# Designing a minibinder against a Bacteroidota four helix bundle protein

Target sequence: MATIKQFEDLEIWKLARILCQDIFKIGNSSDLKTDYKLYNQINVSSGSIMDNIAEGFERNGNREFIQFLSIAKASCGETRSQLYRILDRKYITSETFETLKTATLVLSKKISAFINYLSKSDMKGSKYKSRQP

Starting binder: MEEDIKELIEDDSPKAEITLFEILFVEMGFDPDDLSEEEMDELPDKQRKALEKARKEYKENGMSLDEAVKMLIKELEEIKEEIKEKN

Folding the sequences together gives this model.
Amino acid sequence: MATIKQFEDLEIWKLARILCQDIFKIGNSSDLKTDYKLYNQINVSSGSIMDNIAEGFERNGNREFIQFLSIAKASCGETRSQLYRILDRKYITSETFETLKTATLVLSKKISAFINYLSKSDMKGSKYKSRQP
Amino acid sequence: MEEDIKELIEDDSPKAEITLFEILFVEMGFDPDDLSEEEMDELPDKQRKALEKARKEYKENGMSLDEAVKMLIKELEEIKEEIKEKN
């Protein structure tokens, strides 16, 4: 695996990108695309996961990264909630729903572990007490 | 993984904590579901201490970079095994 130099190197960003691609695919292969409001909502929510991970990384401070990761985690939950509505409206199969739901749960757990790790590094003797460019 | 660890030992990257997290949870297969809250709280400190030891051996005590990398990986693997034995 590559050294972490850019947000594209992060596993959580890569997983969020795959989730966004999968959501685009279900829009194209079902009636979800014609449910414009719901489809737009889930594209915004899932895209926010990717974008908040990226923005937090670019800020170069652990405290700021944690803030943006927290927003990304909330967007995972929002995306998962919208998947239930997509299932209930019969736009996807139960199998596809479970795959996507699991993807949001895995991603949320990895983001939470990241937040926890960075929070404890700051508190327990990390030399990162101040922002860095 | 070894290149990431070489970089950590040689230099104080501003991304050190991010790289350490990725080494643990992506490269070495630490799973948040396998760690208690106490284990999760302690892990960054244990990892930091292991890194500082490897840096000291390399920079101060004549250990080669390759040896310091192997020592750090071994210590991180030992931490992982301790967690698995408790779970």

All structures and binding outcomes here are computed predictions, and none has been measured.

## The edges of the interface

Is the binder variant E7R+E17P+D41P+R48Q predicted to bind more strongly than the starting design? No, it appears comparable. R7 replaces a salt bridge to the target's K5 with a like charge, and P41 still touches the target's K120 but cannot pair with its charge. P17 keeps the contact with the target's S121, while Q48 loses a faint one. The salt bridges may be dispensable, or other changes may compensate. The starting design stays.

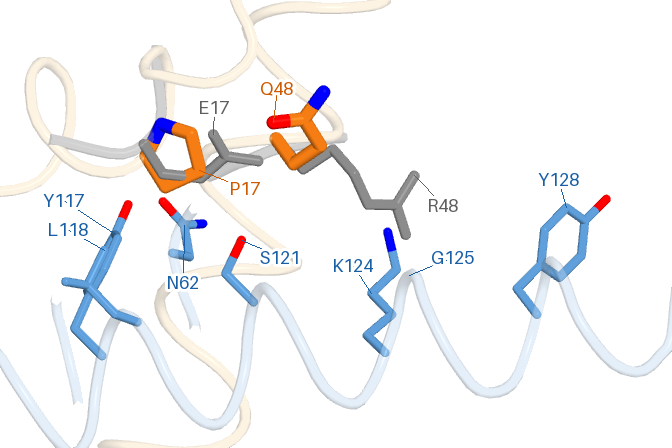
E17P and R48Q near the target's S121 and K124, with old side chains gray, new ones orange and target residues blue. These views use one predicted model apiece and draw its polar contacts as dashes; the description keeps to bonds found in a majority of the models.

Would K15S+P32I+P44Q+R48Q improve, impair or maintain predicted binding? It likely impairs it, and no reliable complex emerges. In the starting design, binder K15 hydrogen-bonds to the target's F57 backbone and N60, while binder P32 and P44 rest on the target's A113 and Y117, respectively. Shortening the lysine or removing the rigid prolines could disturb that fit, but the effects cannot be separated.

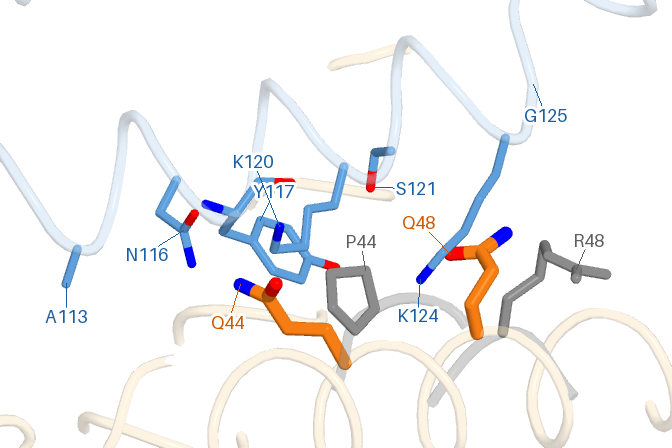
P44Q and R48Q beside the target's Y117, K120 and K124.

## Helices 1 and 2 against the target's N-terminus and aromatic patch

Should we expect T19I to boost binding? Yes, a large boost is predicted. On binder helix 2, threonine only grazes the target's I4, whereas isoleucine packs against it. Replacing a hydroxyl with more hydrocarbon plausibly covers this nonpolar side chain better. Nearby, binder D4 gains a hydrogen bond to the target's I4 backbone, while D4 and E7 lose theirs to the target's T3. This candidate becomes the best design so far.

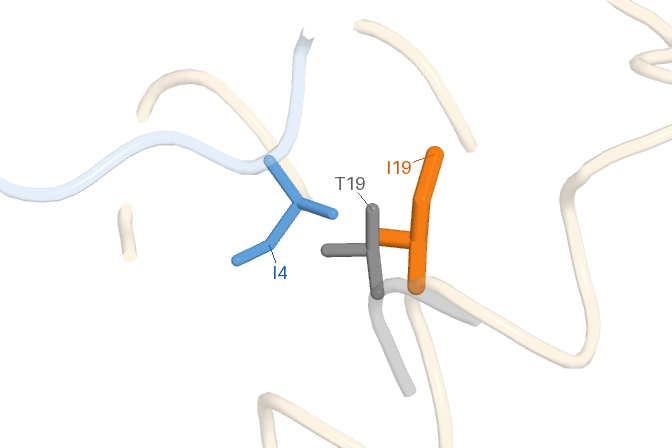
T19I next to the target's I4.

Is binding predicted to be tighter or looser after I18W? Looser. Binder I18, on helix 2, sits against the target's F57, F65 and F114. Tryptophan keeps those partners, reaches the target's N60, G61 and L118, and hydrogen-bonds to its N62. The extra contacts do not explain the decline, though the large ring may fit awkwardly. Isoleucine stays.

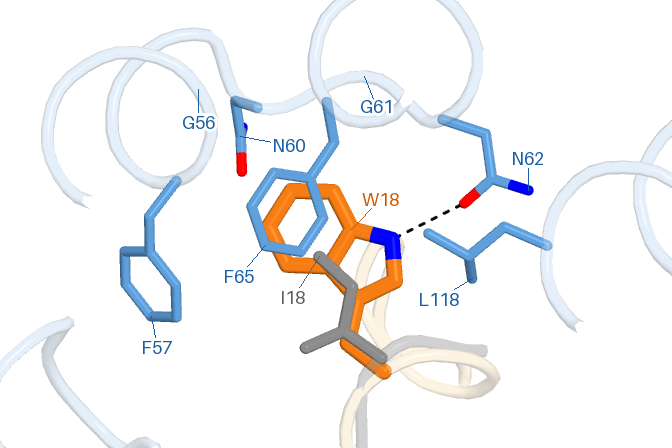
I18W among the target's F57, N62, F65 and L118.

Does the model suggest that D4Q binds more strongly? No, it appears to bind more weakly. On binder helix 1, glutamine still touches the target's T3 but loses aspartate's hydrogen bond to the I4 backbone. A short carboxylate may be better placed to accept that bond than a longer, neutral amide, so aspartate is retained.

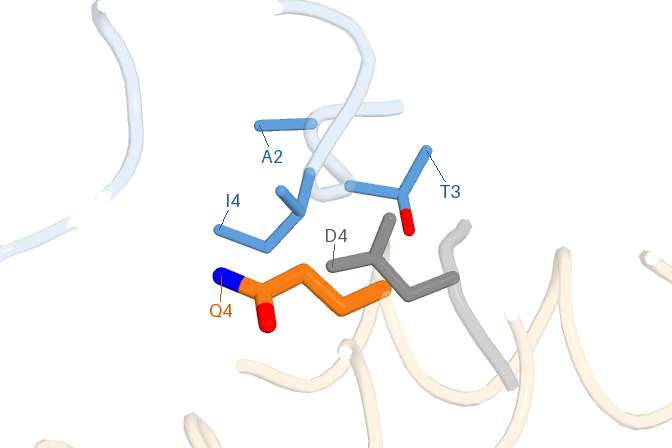
D4Q beside the target's A2, T3 and I4.

What is D4S+A16E+P32V+D41S predicted to do to binding? It likely impairs it severely, leaving no dependable binding geometry. Three substitutions alter binder residues that touch the target: D4 at T3 and I4, P32 at A113, and D41 at K120. A16 has no stable contact. Losing aspartate 4 fits the previous result, but any of the four could contribute.

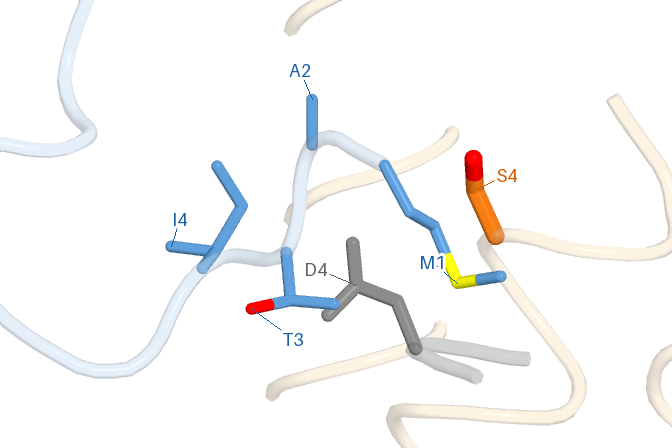
D4S, overlaid on the earlier design's pose, near the target's T3 and I4.

Can we expect a boost from E22D? No, a decline is predicted. From binder helix 2, glutamate lies against the target's I4 and L10 and hydrogen-bonds to its E11 backbone. Aspartate carries the same charge but is one carbon shorter, and keeps only the I4 contact. Reach therefore seems to matter here.

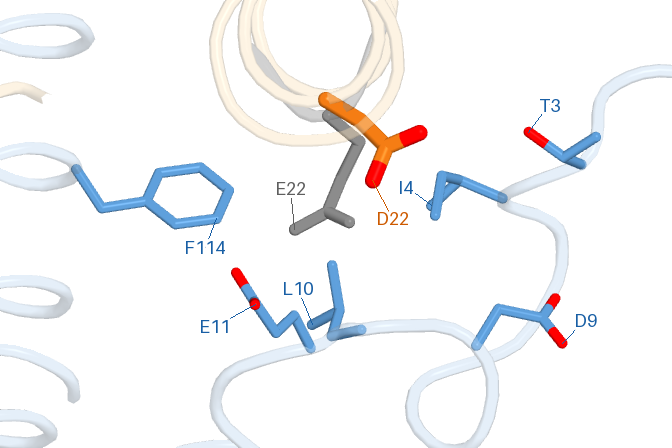
E22D near the target's I4, L10 and E11.

Does E22Y make modelled binding tighter or looser? Much looser, with no trustworthy placement on the target. Tyrosine has length, but its rigid ring probably cannot mimic glutamate's flexible stem and charged tip beside the target's L10 and E11. Both replacements point to a need for the right length and shape, and T19I alone remains the best design so far.

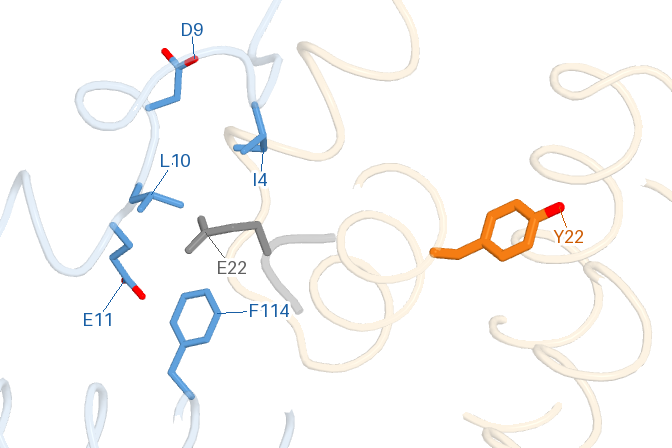
E22Y, superimposed on the earlier design's pose, beside the target's I4, L10 and E11.

## The binder's loops and flanking contacts

Is M1F+K15L+F25M+M40I predicted to strengthen binding? No, it appears far weaker. Binder L15 still touches the target's F57, but cannot make lysine's hydrogen bonds to the F57 and R59 backbone. On helix 3, I40 reaches only the target's N116, where methionine also covers A113 and Y117. Binder F1 gains contact with the target's M1, and M25 trades a faint contact with the target's Y117 for one with E11. The losses at 15 and 40 are plausible causes, though neither is isolated.

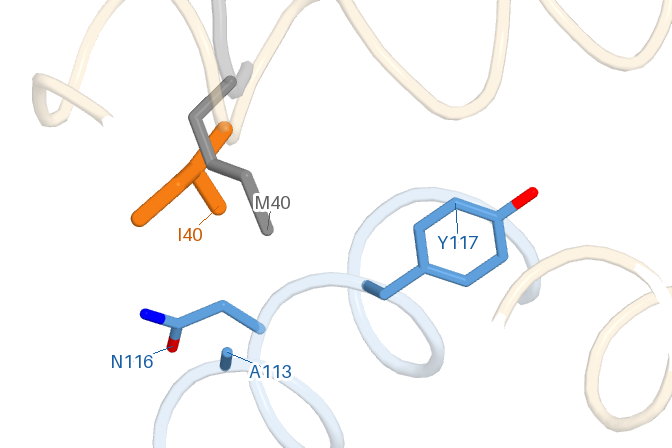
M40I facing the target's A113, N116 and Y117.

Would you expect P14A to improve, impair or maintain binding? The prediction is a large impairment, without a credible docked structure. Binder P14 only brushes the target's Y128, so direct contact explains little. Proline restricts the backbone, and here it may shape the loop that positions K15 and leads into helix 2. It stays.

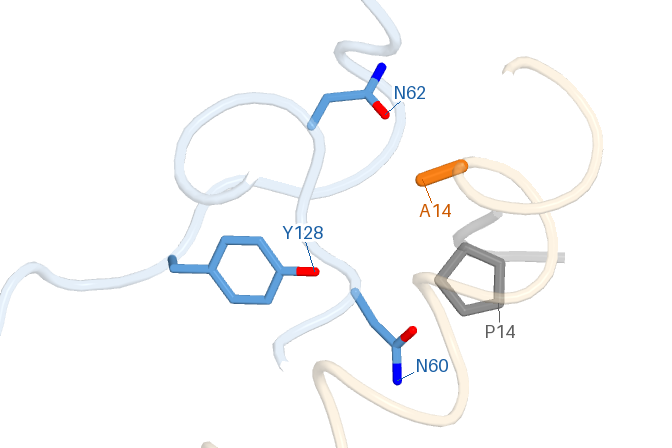
P14A near the target's N60, N62 and Y128.

Is a boost likely from M1Q? No, the model points to a decline. The binder's first methionine has no lasting target contact, and glutamine merely grazes the target's own M1. The contacts offer no clear reason for this result, and the substitution is dropped.

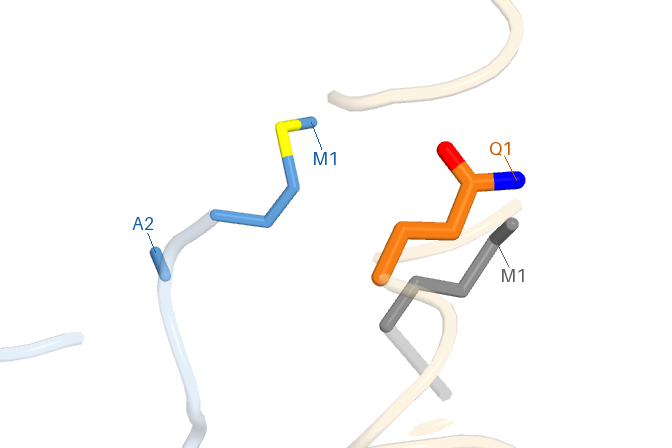
Binder M1Q beside the target's M1 and A2.

Should E3M+L24F+V26E+L43R give tighter or looser predicted binding? Far looser, and the complex cannot be placed with confidence. Before the change, binder E3 touches the target's M1 and T3, binder V26 rests on its E11, and binder L24 and, faintly, L43 meet its Y117. V26E could bring two negative charges together, while L43R puts a charge beside an aromatic ring. These remain suspicions, and the candidate is set aside.

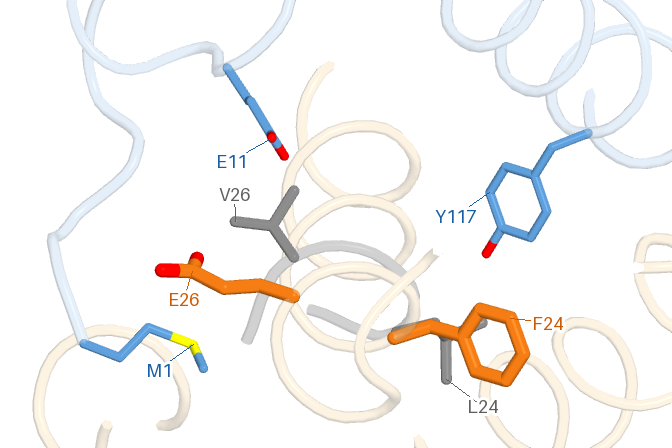
V26E and L24F with the target's E11 and Y117.

## Around the target's I4 and Y117

Is the E27Q variant predicted to bind more strongly? Yes, it appears to bind much more strongly. This helix 2 position only skims the target's I4 with either side chain. Elsewhere, binder I18 gains contact with the target's L118 and binder F25 with its Y117, while binder M40 leaves its A113. Removing a charge beside a nonpolar residue may let the helix settle better, although the local contacts do not explain so large a gain. E27Q joins T19I in the best design so far.

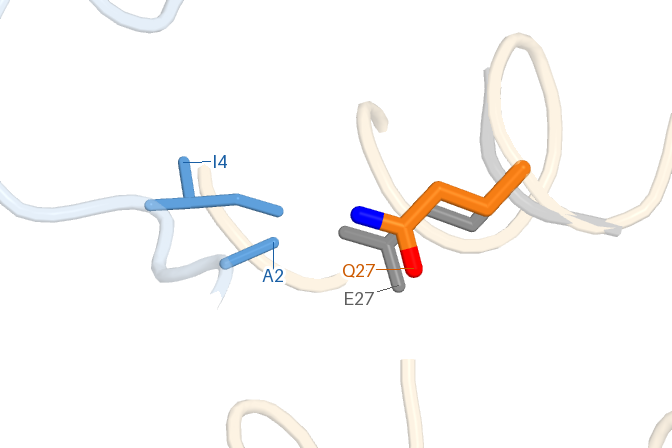
E27Q near the target's A2 and I4.

How should L24F+D34E+Q47L+K70E affect predicted binding? It likely improves it. On binder helix 3, L47 packs against the target's Y117, where glutamine offered a hydrogen bond. F24 gives up leucine's contact with that ring, and binder positions 34 and 70 make no stable contact before or after. Nonpolar cover for the tyrosine is an appealing explanation, but Q47L is not tested alone. L24F is evidently tolerated in this combination, and all four substitutions are carried forward.

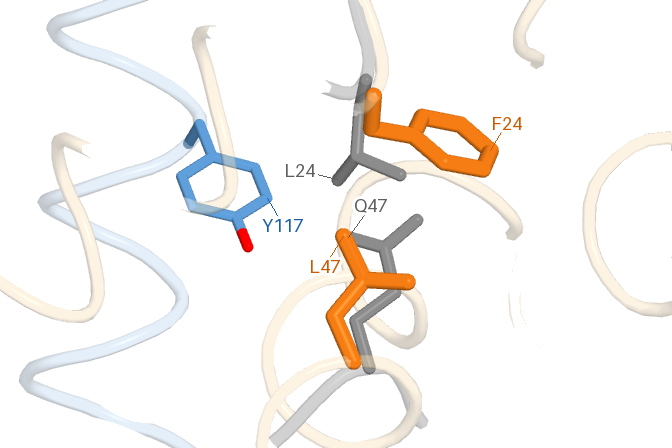
Q47L and L24F around the target's Y117.

Should we expect D4N+E7D+F21M+V26A to boost binding? No, a steep decline is predicted. Binder N4 keeps the hydrogen bond to the target's I4 backbone but lacks those that aspartate now makes to T3. Position 7 stays marginal. Binder M21 still meets the target's A113, F114 and Y117, and A26 still meets its E11, though both may fill the space less well. Binder I18 also loses the target's F57, and F25 its Y117, suggesting a wider loosening that no single substitution can be blamed for.

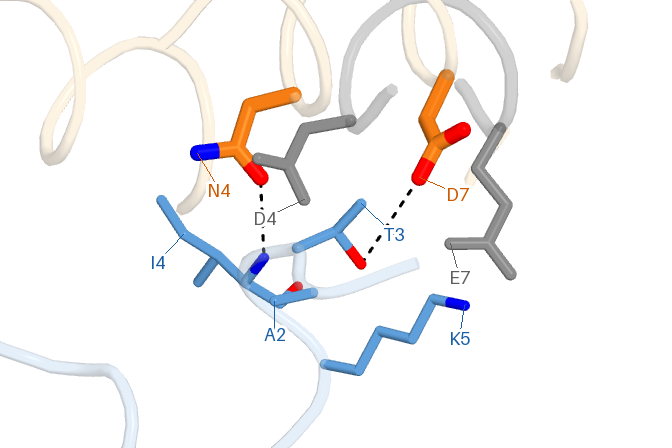
D4N and E7D along the target's A2, T3, I4 and K5.

Is modelled binding tighter or looser after E17D+I18L+E22D+D45E? Much looser. Binder D17 adds hydrogen bonds to the target's N62 and S121, and L18 trades the target's L118 for I4 and L10. Binder position 45 stays clear of the interface. D22 loses the target's L10 and F114, echoing the decline predicted for E22D alone, although the other substitutions may add to it. None is kept.

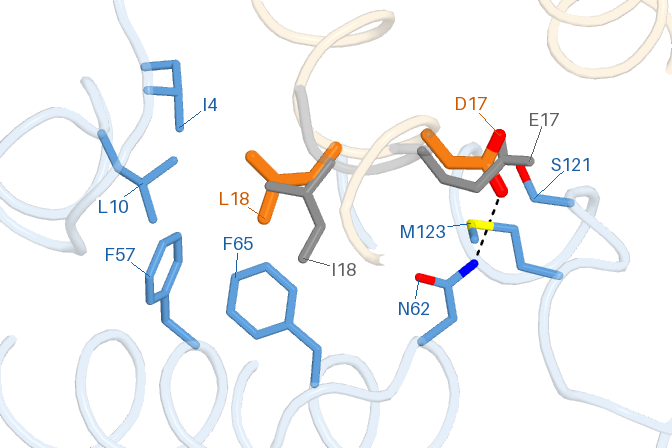
I18L and E17D near the target's F57, N62, F65 and S121.

## What this target wants from a binder

The best design overall carries T19I+L24F+E27Q+D34E+Q47L+K70E. It is predicted to bind far better than the starting design, with a confidently modelled interface.

Final binder: MEEDIKELIEDDSPKAEIILFEIFFVQMGFDPDELSEEEMDELPDKLRKALEKARKEYKENGMSLDEAVEMLIKELEEIKEEIKEKN

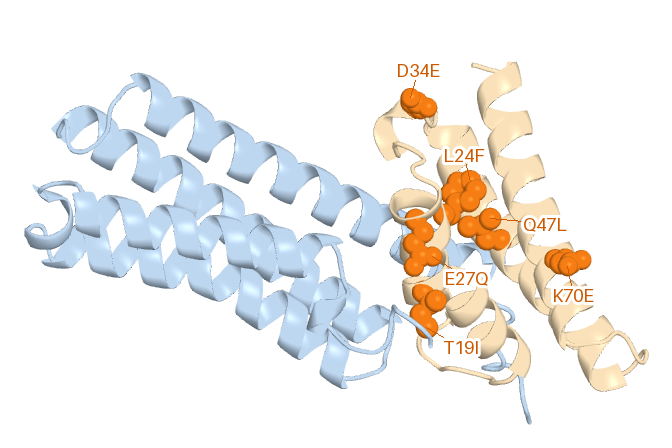
The whole final complex, with the target pale blue, the binder pale orange and side chains that differ from the start as orange spheres.

The predictions favor a well-fitted nonpolar center on binder helix 2: I18 against the target's F57, F65, F114 and L118, I19 against its I4, and F21 across its A113, F114 and Y117. Binder F25, M40, L43, P44 and L47 surround the target's Y117, although their individual contributions are untested.

Around this center, the favored polar residues have specific shapes. Binder D4 offers a short carboxylate to the backbone at the target's T3 and I4, and E22 has the length to reach its L10. Neutral glutamine is preferred to glutamate at binder position 27, and hydrogen-bonds to the target's T3 in the final model. Binder P14 appears worth preserving, as, less certainly, does K15 with its hydrogen bonds to the target's F57 and N60.

The predictions argue against tryptophan at binder position 18, aspartate or tyrosine at 22, glutamine at 1 or 4, and alanine at 14. They also caution against choosing a side chain simply because it touches more of the target, since fit appears to matter more.